User: Target, YqeG family HAD IIIA-type phosphatase: MKKNKRGLVANYFKPSMYVRSFKDVNINSLKEQGIKLFLCDLDNTLVPHYTRLPNKEVLRFIKTVESYGMEFVVVSNNTKKRVDMFCKRANIKQWKGNAKKPLKSSISDIMKNSSVKPRETIFMGDMIITDILIANRMKMESILVQPLVSTDYKMSALHTFLENVIYKRLEKKNILKRGKYSLGHLKTSFELL
Starting antibody Fv, heavy chain (HC) then light chain (LC): VH: QVQLQQSGTELMRPGASVKISCKAFGYSSDFLTMNWMKQRPGQGLDWIGYINPGSGSTTNNRKFKGKATLTVDRSSSTAYMELSSLTSEDSAVYYCARSGLIGGSLDYWGQGTLVTVSA VL: DIVLTQSPTYLAVSLGQRATISCRASESVDNGVFSYMHWYQQKPGQPPKLLIYRASNLESGIPARFSGSGSRTDFTLTINPVETDDVATYYCQQGKSDPATFGSGTKLEIK

Co-folded model of the target and the binder:
Amino acid sequence: MKKNKRGLVANYFKPSMYVRSFKDVNINSLKEQGIKLFLCDLDNTLVPHYTRLPNKEVLRFIKTVESYGMEFVVVSNNTKKRVDMFCKRANIKQWKGNAKKPLKSSISDIMKNSSVKPRETIFMGDMIITDILIANRMKMESILVQPLVSTDYKMSALHTFLENVIYKRLEKKNILKRGKYSLGHLKTSFELL
Amino acid sequence: QVQLQQSGTELMRPGASVKISCKAFGYSSDFLTMNWMKQRPGQGLDWIGYINPGSGSTTNNRKFKGKATLTVDRSSSTAYMELSSLTSEDSAVYYCARSGLIGGSLDYWGQGTLVTVSA
Amino acid sequence: DIVLTQSPTYLAVSLGQRATISCRASESVDNGVFSYMHWYQQKPGQPPKLLIYRASNLESGIPARFSGSGSRTDFTLTINPVETDDVATYYCQQGKSDPATFGSGTKLEIK
């Protein structure tokens, strides 16, 4: 395939899929593309940050991902206590709290303890500068979702500024427009031609 | 390389308590659960429970309710199991083992700790 | 609790031949896609060693003469060809439901 002329911005910040919510992800397309490991942010991705436990829709989503043969692992910058409480209710035994995204350490640890390759792994999250950046740095597929509620609670003014700058750069280069979602399919090799 | 190192043999009297350690090396011990198993001489394996080393939360087999208490010291990457009110039925080899990422497999085991309880 | 029944309890196999060990679960250990049945080898004085995870996946560092198959309630560990190093007791273990449970074991010997 031709090199992407958009350069470093696309290489680090372009998601594989951009959807409004987890409900819009075509899970079968992930299986068809060979995804075996589904890494998922918690706050503003599955539930609002102020919601402690999964609701019925979230539980159904997790079970559906698992029914297609993928392991579901939560990876969150939130406290281990917060993540543990959520994951116990969702019957998720393997998770990372205090993950310090976009640093590689937590994801590298998960990959060392699995037989799964980065190209067989997808990372879903609501933040470009943490979730999408780490996925791209680890050469994984990624899903960007719209934050369920305002992100002011977890970002400094600097981080909010950087996130907005990156969205503007992606828009200027016609890579992604904030609020204009894809169809929720991970493309086949044929579709990429 | 992943390694689990357990504390040494314990010779105990009935009614006492014993605390067994399991120190983890070669991986981040903050998310993979640490399991404990009992094996009496010539017998199979009984699962006692597991502890999440990141949060300290536990899930115990009701068969060992009131017998085994699982704890962790995160600063030393060491899990502990305390057996209380020891009887001769508690004489066994005890193993720690970590869960693999998928499906509750036990991919690395400690060398075992023999506990002998004699009058 | 899910009860795991292994057969046979004792198995004697000629060197170079195939050994087949069965494990039957009292209820399905599948979650719809994966079978959470695992196999371990234990030699005297040693801890168990993981051989096969999720019914059929060979653990890293385990020789290819070990294989696993099965789904739902019926699982098989196969050793082919059997070598002297394989003299041990073999356990199945389910990880589907708490409490985790083990089979009673199969002791493999060379004829």
């Amino acid at each position: 395939m031709k090199k992407n002329k958009r350069g470093l911005v696309a290489n680090y910040f372009k998601p594989s899929m951009y959807v409004r919510s987890f409900k819009d992800v075509n899970i079968n397309s992930l299986k068809e593309q060979g995804i075996k490991l589904f890494l998922c942010d918690l706050d503003n991705t599955l539930v609002p940050h102020y919601t402690r436990l999964p609701n019925k829709e979230v539980l159904r989503f997790i079970k559906t991902v698992e029914s297609y043969g993928m392991e579901f692992v939560v990876v969150s910058n939130n406290t281990k206590k917060r993540v543990d409480m959520f994951c116990k209710r969702a019957n998720i035994k393997q998770w990372k709290g205090n993950a310090k995204k976009p640093l590689k350490s937590s994801i590298s640890d998960i990959m060392k303890n699995s037989s799964v390759k980065p190209r067989e792994t997808i990372f879903m999250g609501d933040m470009i500068i943490t979730d999408i950046l780490i996925a791209n740095r680890m050469k994984m597929e990624s899903i960007l979702v719209q934050p369920l509620v305002s992100t002011d609670y977890k970002m400094s003014a600097l981080h909010t500024f950087l996130e907005n700058v990156i969205y503007k750069r992606l828009e200027k280069k016609n890579i992604l427009k904030r609020g204009k979602y894809s169809l929720g399919h991970l493309k086949t090799s044929f579709e990429l031609l | 390389q992943v390694q689990l190192q357990q504390s040494g043999t314990e010779l105990m009297r009935p009614g006492a308590s014993v605390k067994i350690s399991c120190k983890a090396f070669g991986y981040s011990s903050d998310f993979l659960t640490m399991n404990w198993m009992k094996q009496r001489p010539g017998q199979g394996l009984d699962w006692i429970g597991y502890i999440n080393p990141g949060s300290g939360s536990t899930t115990n087999n009701r068969k060992f309710k009131g017998k085994a208490t699982l704890t962790v010291d995160r600063s030393s990457s060491t899990a502990y199991m305390e057996l209380s009110s020891l009887t001769s039925e508690d004489s066994a080899v005890y193993y720690c083992a970590r869960s693999g990422l998928i499906g509750g497999s036990l991919d690395y085991w400690g060398q075992g700790t023999l506990v002998t309880v004699s009058a | 609790d899910i009860v795991l029944t292994q057969s046979p309890t004792y198995l004697a196999v000629s060197l170079g031949q195939r050994a087949t060990i069965s494990c039957r679960a009292s209820e399905s250990v599948d979650n719809g896609v994966f079978s959470y049945m695992h196999w371990y080898q234990q030699k005297p004085g040693q801890p168990p060693k993981l051989l096969i995870y999720r019914a059929s996946n060979l653990e890293s560092g385990i020789p290819a003469r070990f294989s696993g198959s099965g789904s739902r309630t019926d699982f098989t560990l196969t050793i082919n060809p059997v070598e002297t190093d394989d003299v041990a007791t073999y356990y199945c273990q389910q990880g589907k439901s708490d409490p985790a449970t083990f089979g009673s074991g199969t002791k493999l010997e060379i004829k």
Residues are numbered sequentially along each chain shown. However plausible they look, the binding effects discussed here are only predictions, and the structures are computed too; nothing has been measured. Step 1 combines F31H in CDR-H1 of the HC with Y36I in CDR-L1 of the LC. What do the old residues touch, and how does the pair fare?

Advisor: HC Phe31 lies against the target's Lys96, Asp109 and Ile110, while LC Tyr36 has no steady contact. The pair is predicted to be strongly damaging, so the starting design stays the running best. The model no longer places the antibody with confidence, which leaves no new contacts to read. Histidine is smaller and more polar than phenylalanine, so it may cover Ile110 less well, but Y36I could share the blame.

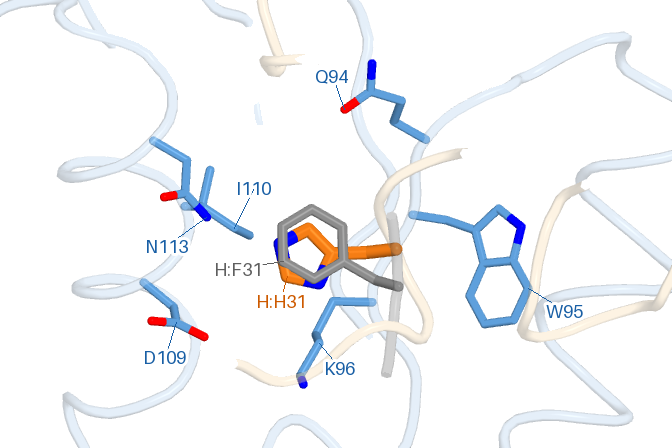
HC F31H beside target Lys96, Asp109 and Ile110, with the old side chain in gray, the new one in orange and the target in blue. The close-ups each come from a single predicted structure, whose polar contacts are dashed; only those that persist from model to model count as bonds in the text.

User: Step 2 moves to CDR-H2 of the HC, with N52L and S55N together. What is at stake there?

Advisor: HC Asn52 sits against the target's Trp95. HC Ser55 hydrogen-bonds to Asp84 and also touches Trp95. By the score the double mutant is far inferior, and it is dropped. Its pose is too uncertain to show what replaced those contacts. Leucine could in principle suit a tryptophan and asparagine can still hydrogen-bond, so the old contacts alone don't explain the size of the fall.

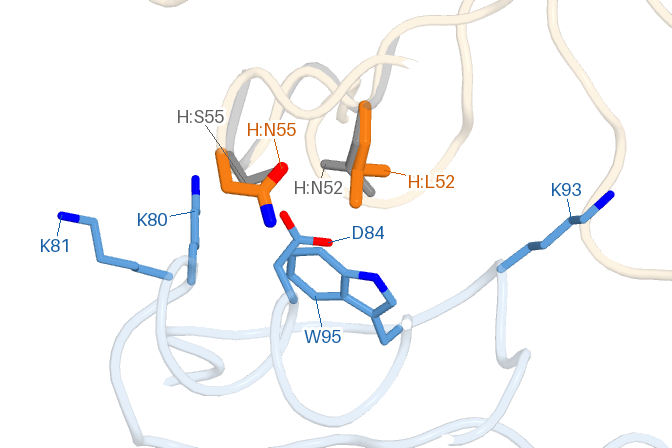
HC N52L and S55N, laid onto the earlier design's pose, near target Asp84, Lys93 and Trp95.

User: Step 3 tries N52D, again in CDR-H2, with I102V in CDR-H3, both in the HC. Is a near-copy of each side chain good enough?

Advisor: HC Asn52 still has Trp95 to lean on, and HC Ile102 rests against the target's Glu71. The combination is predicted to be heavily damaging, and the running best is unchanged. Again the predicted placement is unreliable. Asp is close to Asn in size but adds a negative charge, and Val is only slightly smaller than Ile. Nothing here separates the two effects, and the contacts give no clear cause.

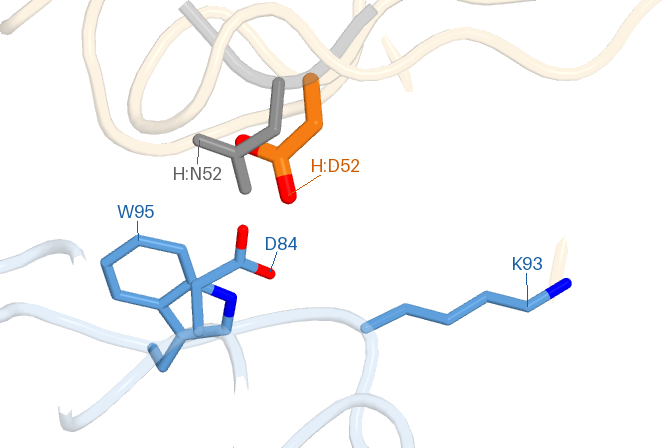
HC N52D near target Asp84, Lys93 and Trp95.

User: In step 4 the HC takes S28G in CDR-H1 and S57Y in CDR-H2. What do those serines do?

Advisor: HC Ser28 only grazes the target's Lys96 and Asp109, whereas HC Ser57 hydrogen-bonds to Asp84. The score puts the variant far below the running best, which stands. No dependable pose comes back. Tyrosine can also hydrogen-bond, so its much greater size is the likelier difficulty at 57, though S28G may contribute.

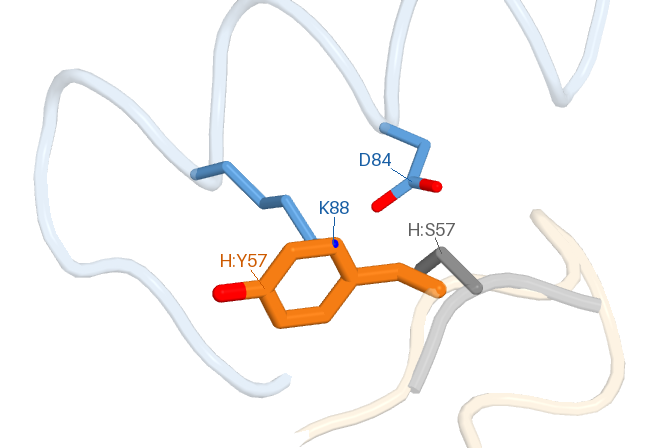
HC S57Y, laid onto the earlier design's pose, near target Asp84 and Lys88.

User: Step 5 returns to HC position 102 with I102S, and adds Y36N in the LC. How does a small polar residue do in CDR-H3?

Advisor: The isoleucine lies against Glu71 of the target, and LC Tyr36 still lacks a steady partner. This pair, too, is predicted to be very damaging and isn't kept. The modelled complex is not trustworthy enough to list new contacts. Serine gives up most of isoleucine's hydrophobic bulk, a plausible loss, but Y36N changed at the same time.

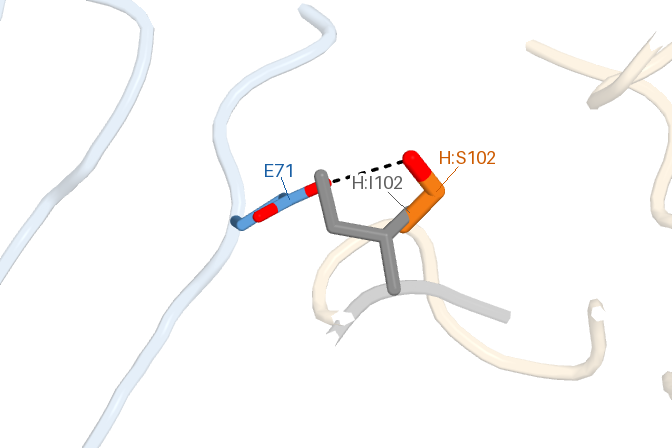
HC I102S near target Glu71.

User: For step 6, the HC carries L32Q in CDR-H1 and S57K in CDR-H2. Might lysine pair with Asp84?

Advisor: On charge alone it might. Before the change, HC Leu32 covers parts of the target's Gln94 and Asn113, and HC Ser57 hydrogen-bonds to Asp84. Even so, the pair scores as far inferior and is set aside. The hoped-for salt bridge can't be checked, because the pose is not confident. L32Q swaps a hydrophobic side chain for a polar one, so either mutation could be responsible.

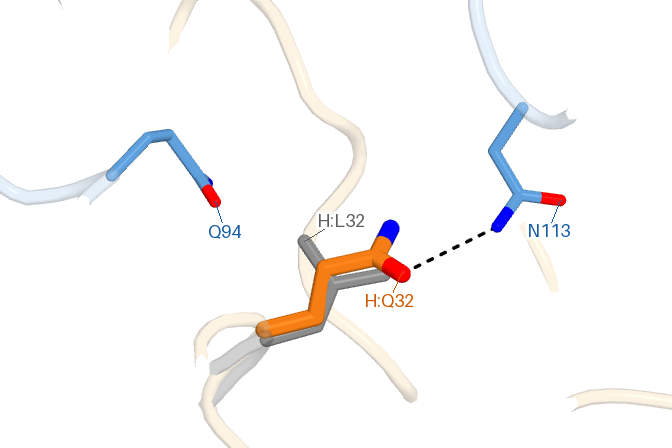
HC L32Q near target Gln94 and Asn113.

User: Step 7 puts S55G in CDR-H2 of the HC and N31K in CDR-L1 of the LC. What changes hands?

Advisor: HC Ser55 has its hydrogen bond to Asp84 and its contact with Trp95; LC Asn31 just grazes the target's Glu66. This time the pair is predicted to be strongly advantageous, and both mutations enter the running best. LC Lys31 now forms a salt bridge with Glu66, a natural match of opposite charges and a likely part of the gain. HC Gly55 keeps only slight contact, but the backbone of HC Ser57 now hydrogen-bonds to Asp84, and HC Ser28 hydrogen-bonds to Asp109. The two mutations' shares can't be separated.

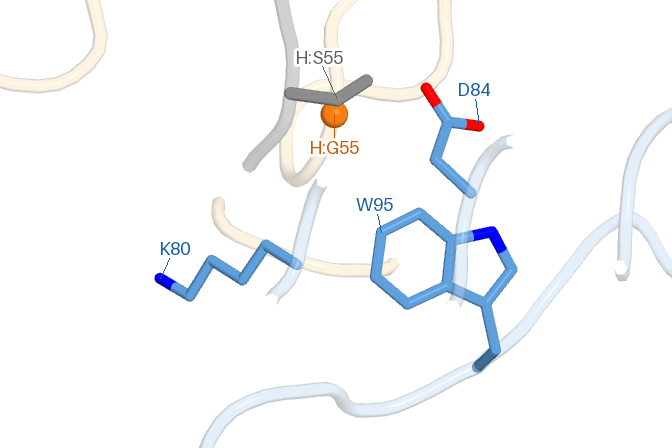
HC S55G near target Lys80, Asp84 and Trp95.

User: Step 8 builds on that with two LC mutations, F34T in CDR-L1 and G95A in CDR-L3. Does losing an aromatic ring matter?

Advisor: LC Phe34 rests on the target's Gly69, and LC Gly95 has no steady contact. The new pair is superior by the score, a plain gain, and is carried forward. LC Thr34 lightly meets Glu66, Ser67 and Gly69, while LC Ala95 still touches nothing steadily. Threonine may simply suit these polar neighbors better than a large hydrophobic ring. Over in the HC, Tyr27 now reaches Asn113, and Asp30 and Leu32 gain contact with Lys96 and Gln94.

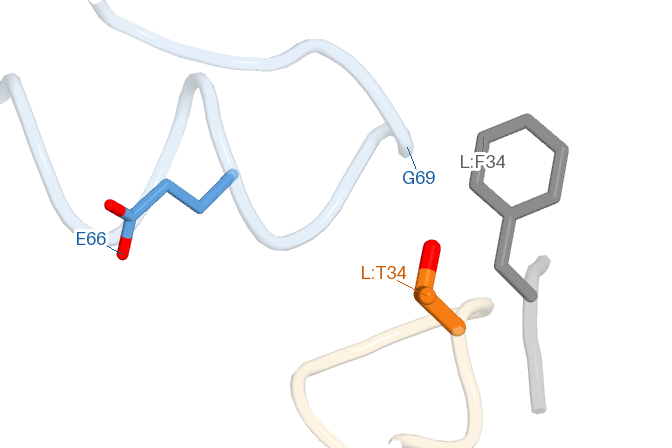
LC F34T near target Glu66 and Gly69.

User: Step 9 adds two lysines to the HC, S29K in CDR-H1 and S105K in CDR-H3. Do they have anything to hold?

Advisor: Neither serine has a steady target contact, and neither lysine finds one. The pair is nonetheless predicted to be plainly advantageous, and it joins the running best. Neighbors shift: HC Asp30 moves its contact from Lys96 to Lys80, HC Phe31 gains Trp95 but leaves Asp109, and HC Leu101 reaches Val73. Those contacts don't show why the lysines help.

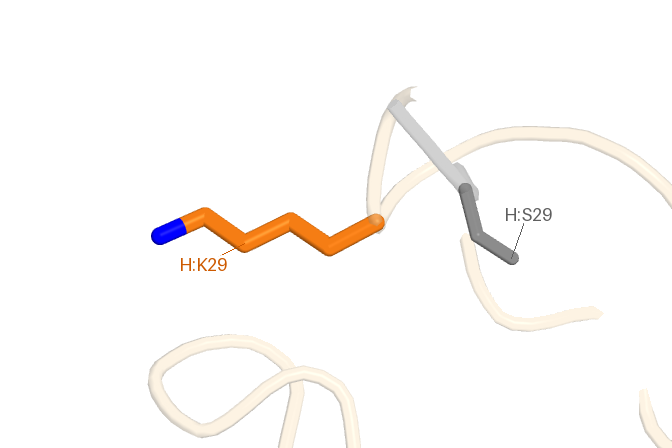
HC S29K, with no target residue close enough to be drawn.

User: Step 10 pairs F31M in CDR-H1 with G55F in CDR-H2, both in the HC. Can a flexible hydrophobic residue stand in for Phe31?

Advisor: HC Phe31 now covers Gln94, Trp95, Lys96 and Ile110, and HC Gly55 skims Lys80, Asp84 and Trp95. By the score the change is far inferior, so it goes no further. Oddly, HC Met31 touches the same four residues, and HC Phe55 gains contact with Lys80, Lys81, Asp84 and Trp95. The cost may lie in fitting a bulky ring at 55: HC Ser28 loses its hydrogen bond to Lys96, and HC Asp30 and Thr33 lose contact with Lys80 and Lys93.

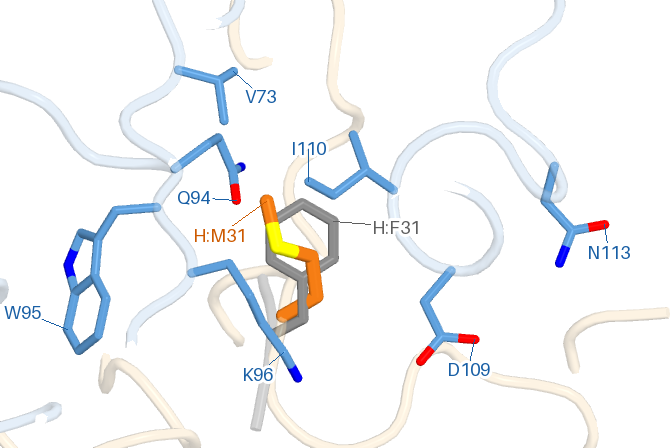
HC F31M near target Gln94, Trp95, Lys96 and Ile110.

User: Step 11 stays in the LC, with Y36H in CDR-L1 and R54Y in CDR-L2. What does Glu71 make of that?

Advisor: In the running best, LC Tyr36 brushes the target's Glu71 and LC Arg54 forms a salt bridge with it. The two mutations are predicted to be tolerated, with the score essentially unchanged, and they are not adopted. LC Tyr54 replaces the salt bridge with a hydrogen bond to Glu71, which may be enough to hold the score level. LC His36 has no steady contact, and the salt bridge between LC Lys31 and Glu66 disappears.

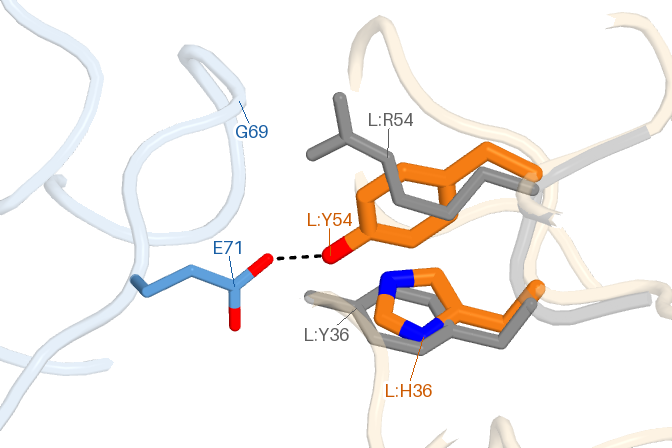
LC Y36H and R54Y near target Gly69 and Glu71.

User: Step 12 tests S57E in the HC and K31Y in the LC. Both old residues have polar partners, don't they?

Advisor: They do. HC Ser57 hydrogen-bonds to Asp84 through both backbone and side chain, and LC Lys31 has its salt bridge with Glu66. Replacing the two is predicted to be severely damaging, and the running best holds. Confidence in the pose is lost as well. Glutamate would put a negative charge beside Asp84, and tyrosine can't form the salt bridge, so charge is a reasonable suspect at both sites.

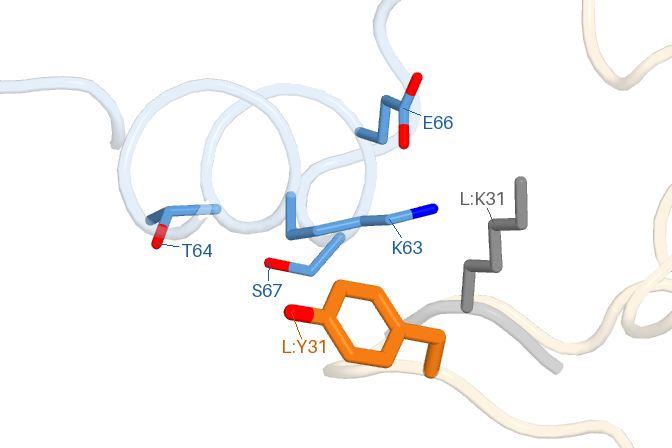
LC K31Y near target Glu66 and Ser67.

User: Step 13 brings back N52L in the HC, now alongside S57W. Does the improved background rescue the leucine?

Advisor: HC Asn52 now has more to lose: its side chain hydrogen-bonds to the backbone of Lys93 and also touches Trp95. HC Ser57 keeps its two kinds of hydrogen bond to Asp84. The result is again far inferior by the score, and is rejected. HC Leu52 touches Lys93 but not Trp95, HC Trp57 lies on Lys88, and HC Asp30 loses its salt bridge with Lys96. Neither new side chain can replace the lost hydrogen bonds, a likely cost.

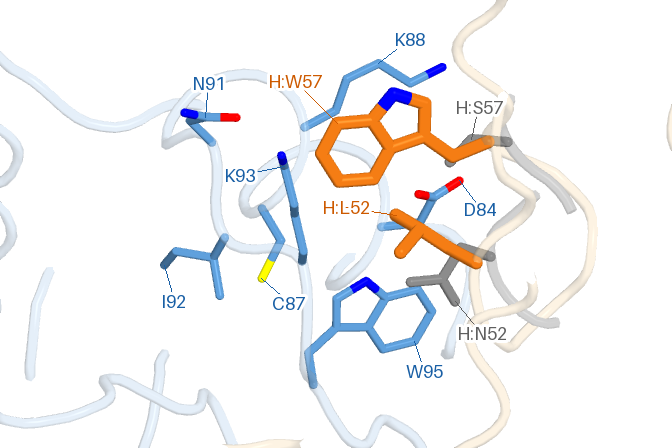
HC N52L and S57W near target Asp84, Lys88, Lys93 and Trp95.

User: Step 14 makes Y27L in CDR-H1 of the HC and G32N in CDR-L1 of the LC. Both sites look peripheral; what follows?

Advisor: Contact is indeed slight, with HC Tyr27 near Asn113 and LC Gly32 near Ser67. Still, the pair is predicted to be highly damaging and is left out. HC Leu27 touches as little as before, and LC Asn32 sits more fully on Ser67. Elsewhere, HC Phe31 loses Lys96 and HC Leu32 loses Asn113, while HC Leu101 gains Ile110. These mixed changes don't account for so large a drop.

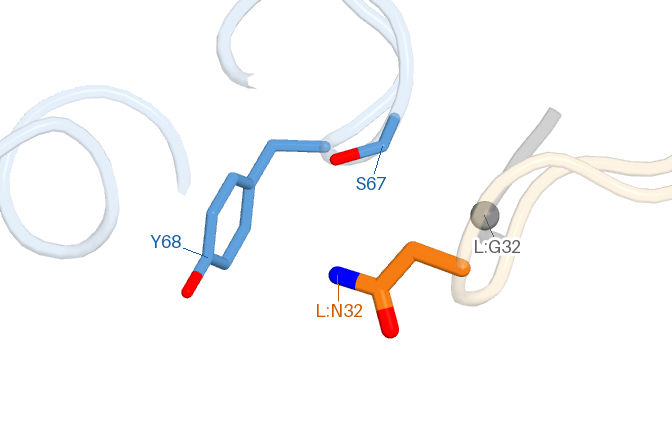
LC G32N near target Ser67 and Tyr68.

User: Step 15 changes neighbors in CDR-H2 of the HC, N52E and G54N. Could a longer acid work at 52?

Advisor: HC Asn52 offers its hydrogen bond to the Lys93 backbone and its contact with Trp95; HC Gly54 skirts Lys80 and Trp95. The mutant is far inferior by the score, leaving the running best in place. HC Glu52 and Asn54 both rest on Trp95, but the hydrogen bond to Lys93 is gone, and so is the one from HC Ser28 to Lys96. Glutamate's extra length and charge may not suit a spot that asparagine fits.

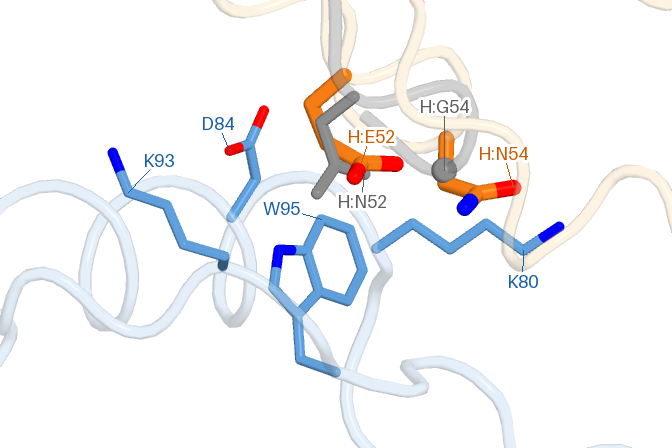
HC N52E and G54N near target Lys80, Lys93 and Trp95.

User: Step 16 introduces two large aromatics, S28Y in CDR-H1 of the HC and V33W in CDR-L1 of the LC. What happens?

Advisor: HC Ser28 hydrogen-bonds to Lys96 and Asp109. LC Val33 touches Tyr68 and shares a backbone-to-backbone hydrogen bond with Ser67. Together the mutations are predicted to be greatly damaging, and they are discarded. LC Trp33 keeps both contacts and adds the target's Lys31, but HC Tyr28 has no steady contact. Losing the small serine's hydrogen bonds is a probable factor, though V33W isn't cleared.

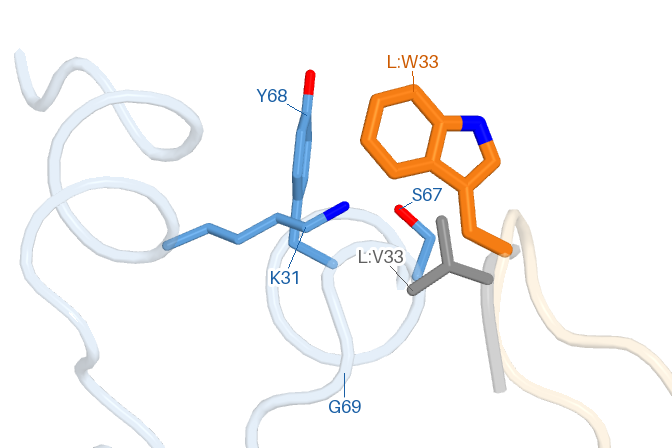
LC V33W near target Lys31, Ser67 and Tyr68.

User: Which design comes out on top?

Advisor: The running best from step 9, with S29K, S55G and S105K in the HC and N31K, F34T and G95A in the LC. It is far superior to the start by the score, and its modelled interface is confident.
Final design: VH: QVQLQQSGTELMRPGASVKISCKAFGYSKDFLTMNWMKQRPGQGLDWIGYINPGGGSTTNNRKFKGKATLTVDRSSSTAYMELSSLTSEDSAVYYCARSGLIGGKLDYWGQGTLVTVSA VL: DIVLTQSPTYLAVSLGQRATISCRASESVDKGVTSYMHWYQQKPGQPPKLLIYRASNLESGIPARFSGSGSRTDFTLTINPVETDDVATYYCQQAKSDPATFGSGTKLEIK

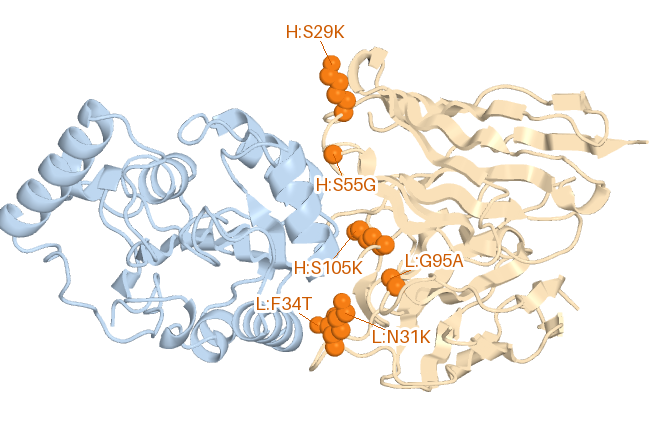
The whole final complex, with the target in pale blue, the binder in pale orange and the side chains that differ from the start as orange spheres.

User: So what does this target want from a binder?

Advisor: The predictions favor an HC that grips the Gln94-Lys96 stretch. That means a large aromatic at 31, a hydrophobic residue at 32, and asparagine at 52, where Leu, Asp and Glu all fell. Small residues are favored nearby: serine at 28 and 57, for hydrogen bonds, and glycine at 55. At 102, isoleucine is preferred to Val or Ser. HC Asp30 bridges Lys80 and Lys96 despite nearby Asp109, but was never varied.

In the LC, the predictions favor lysine at 31 to meet Glu66 and a small threonine at 34. Glu71 accepts either arginine or tyrosine at 54. LC Asp98 pairs with Lys93 in the model, though it too is untested.

What to avoid, on this evidence, is bulk at HC 55 and 57, a negative charge beside Asp84, and trading asparagine's hydrogen bond at 52 for extra surface contact. Every step changed two residues, so these are leanings for each position, not isolated effects.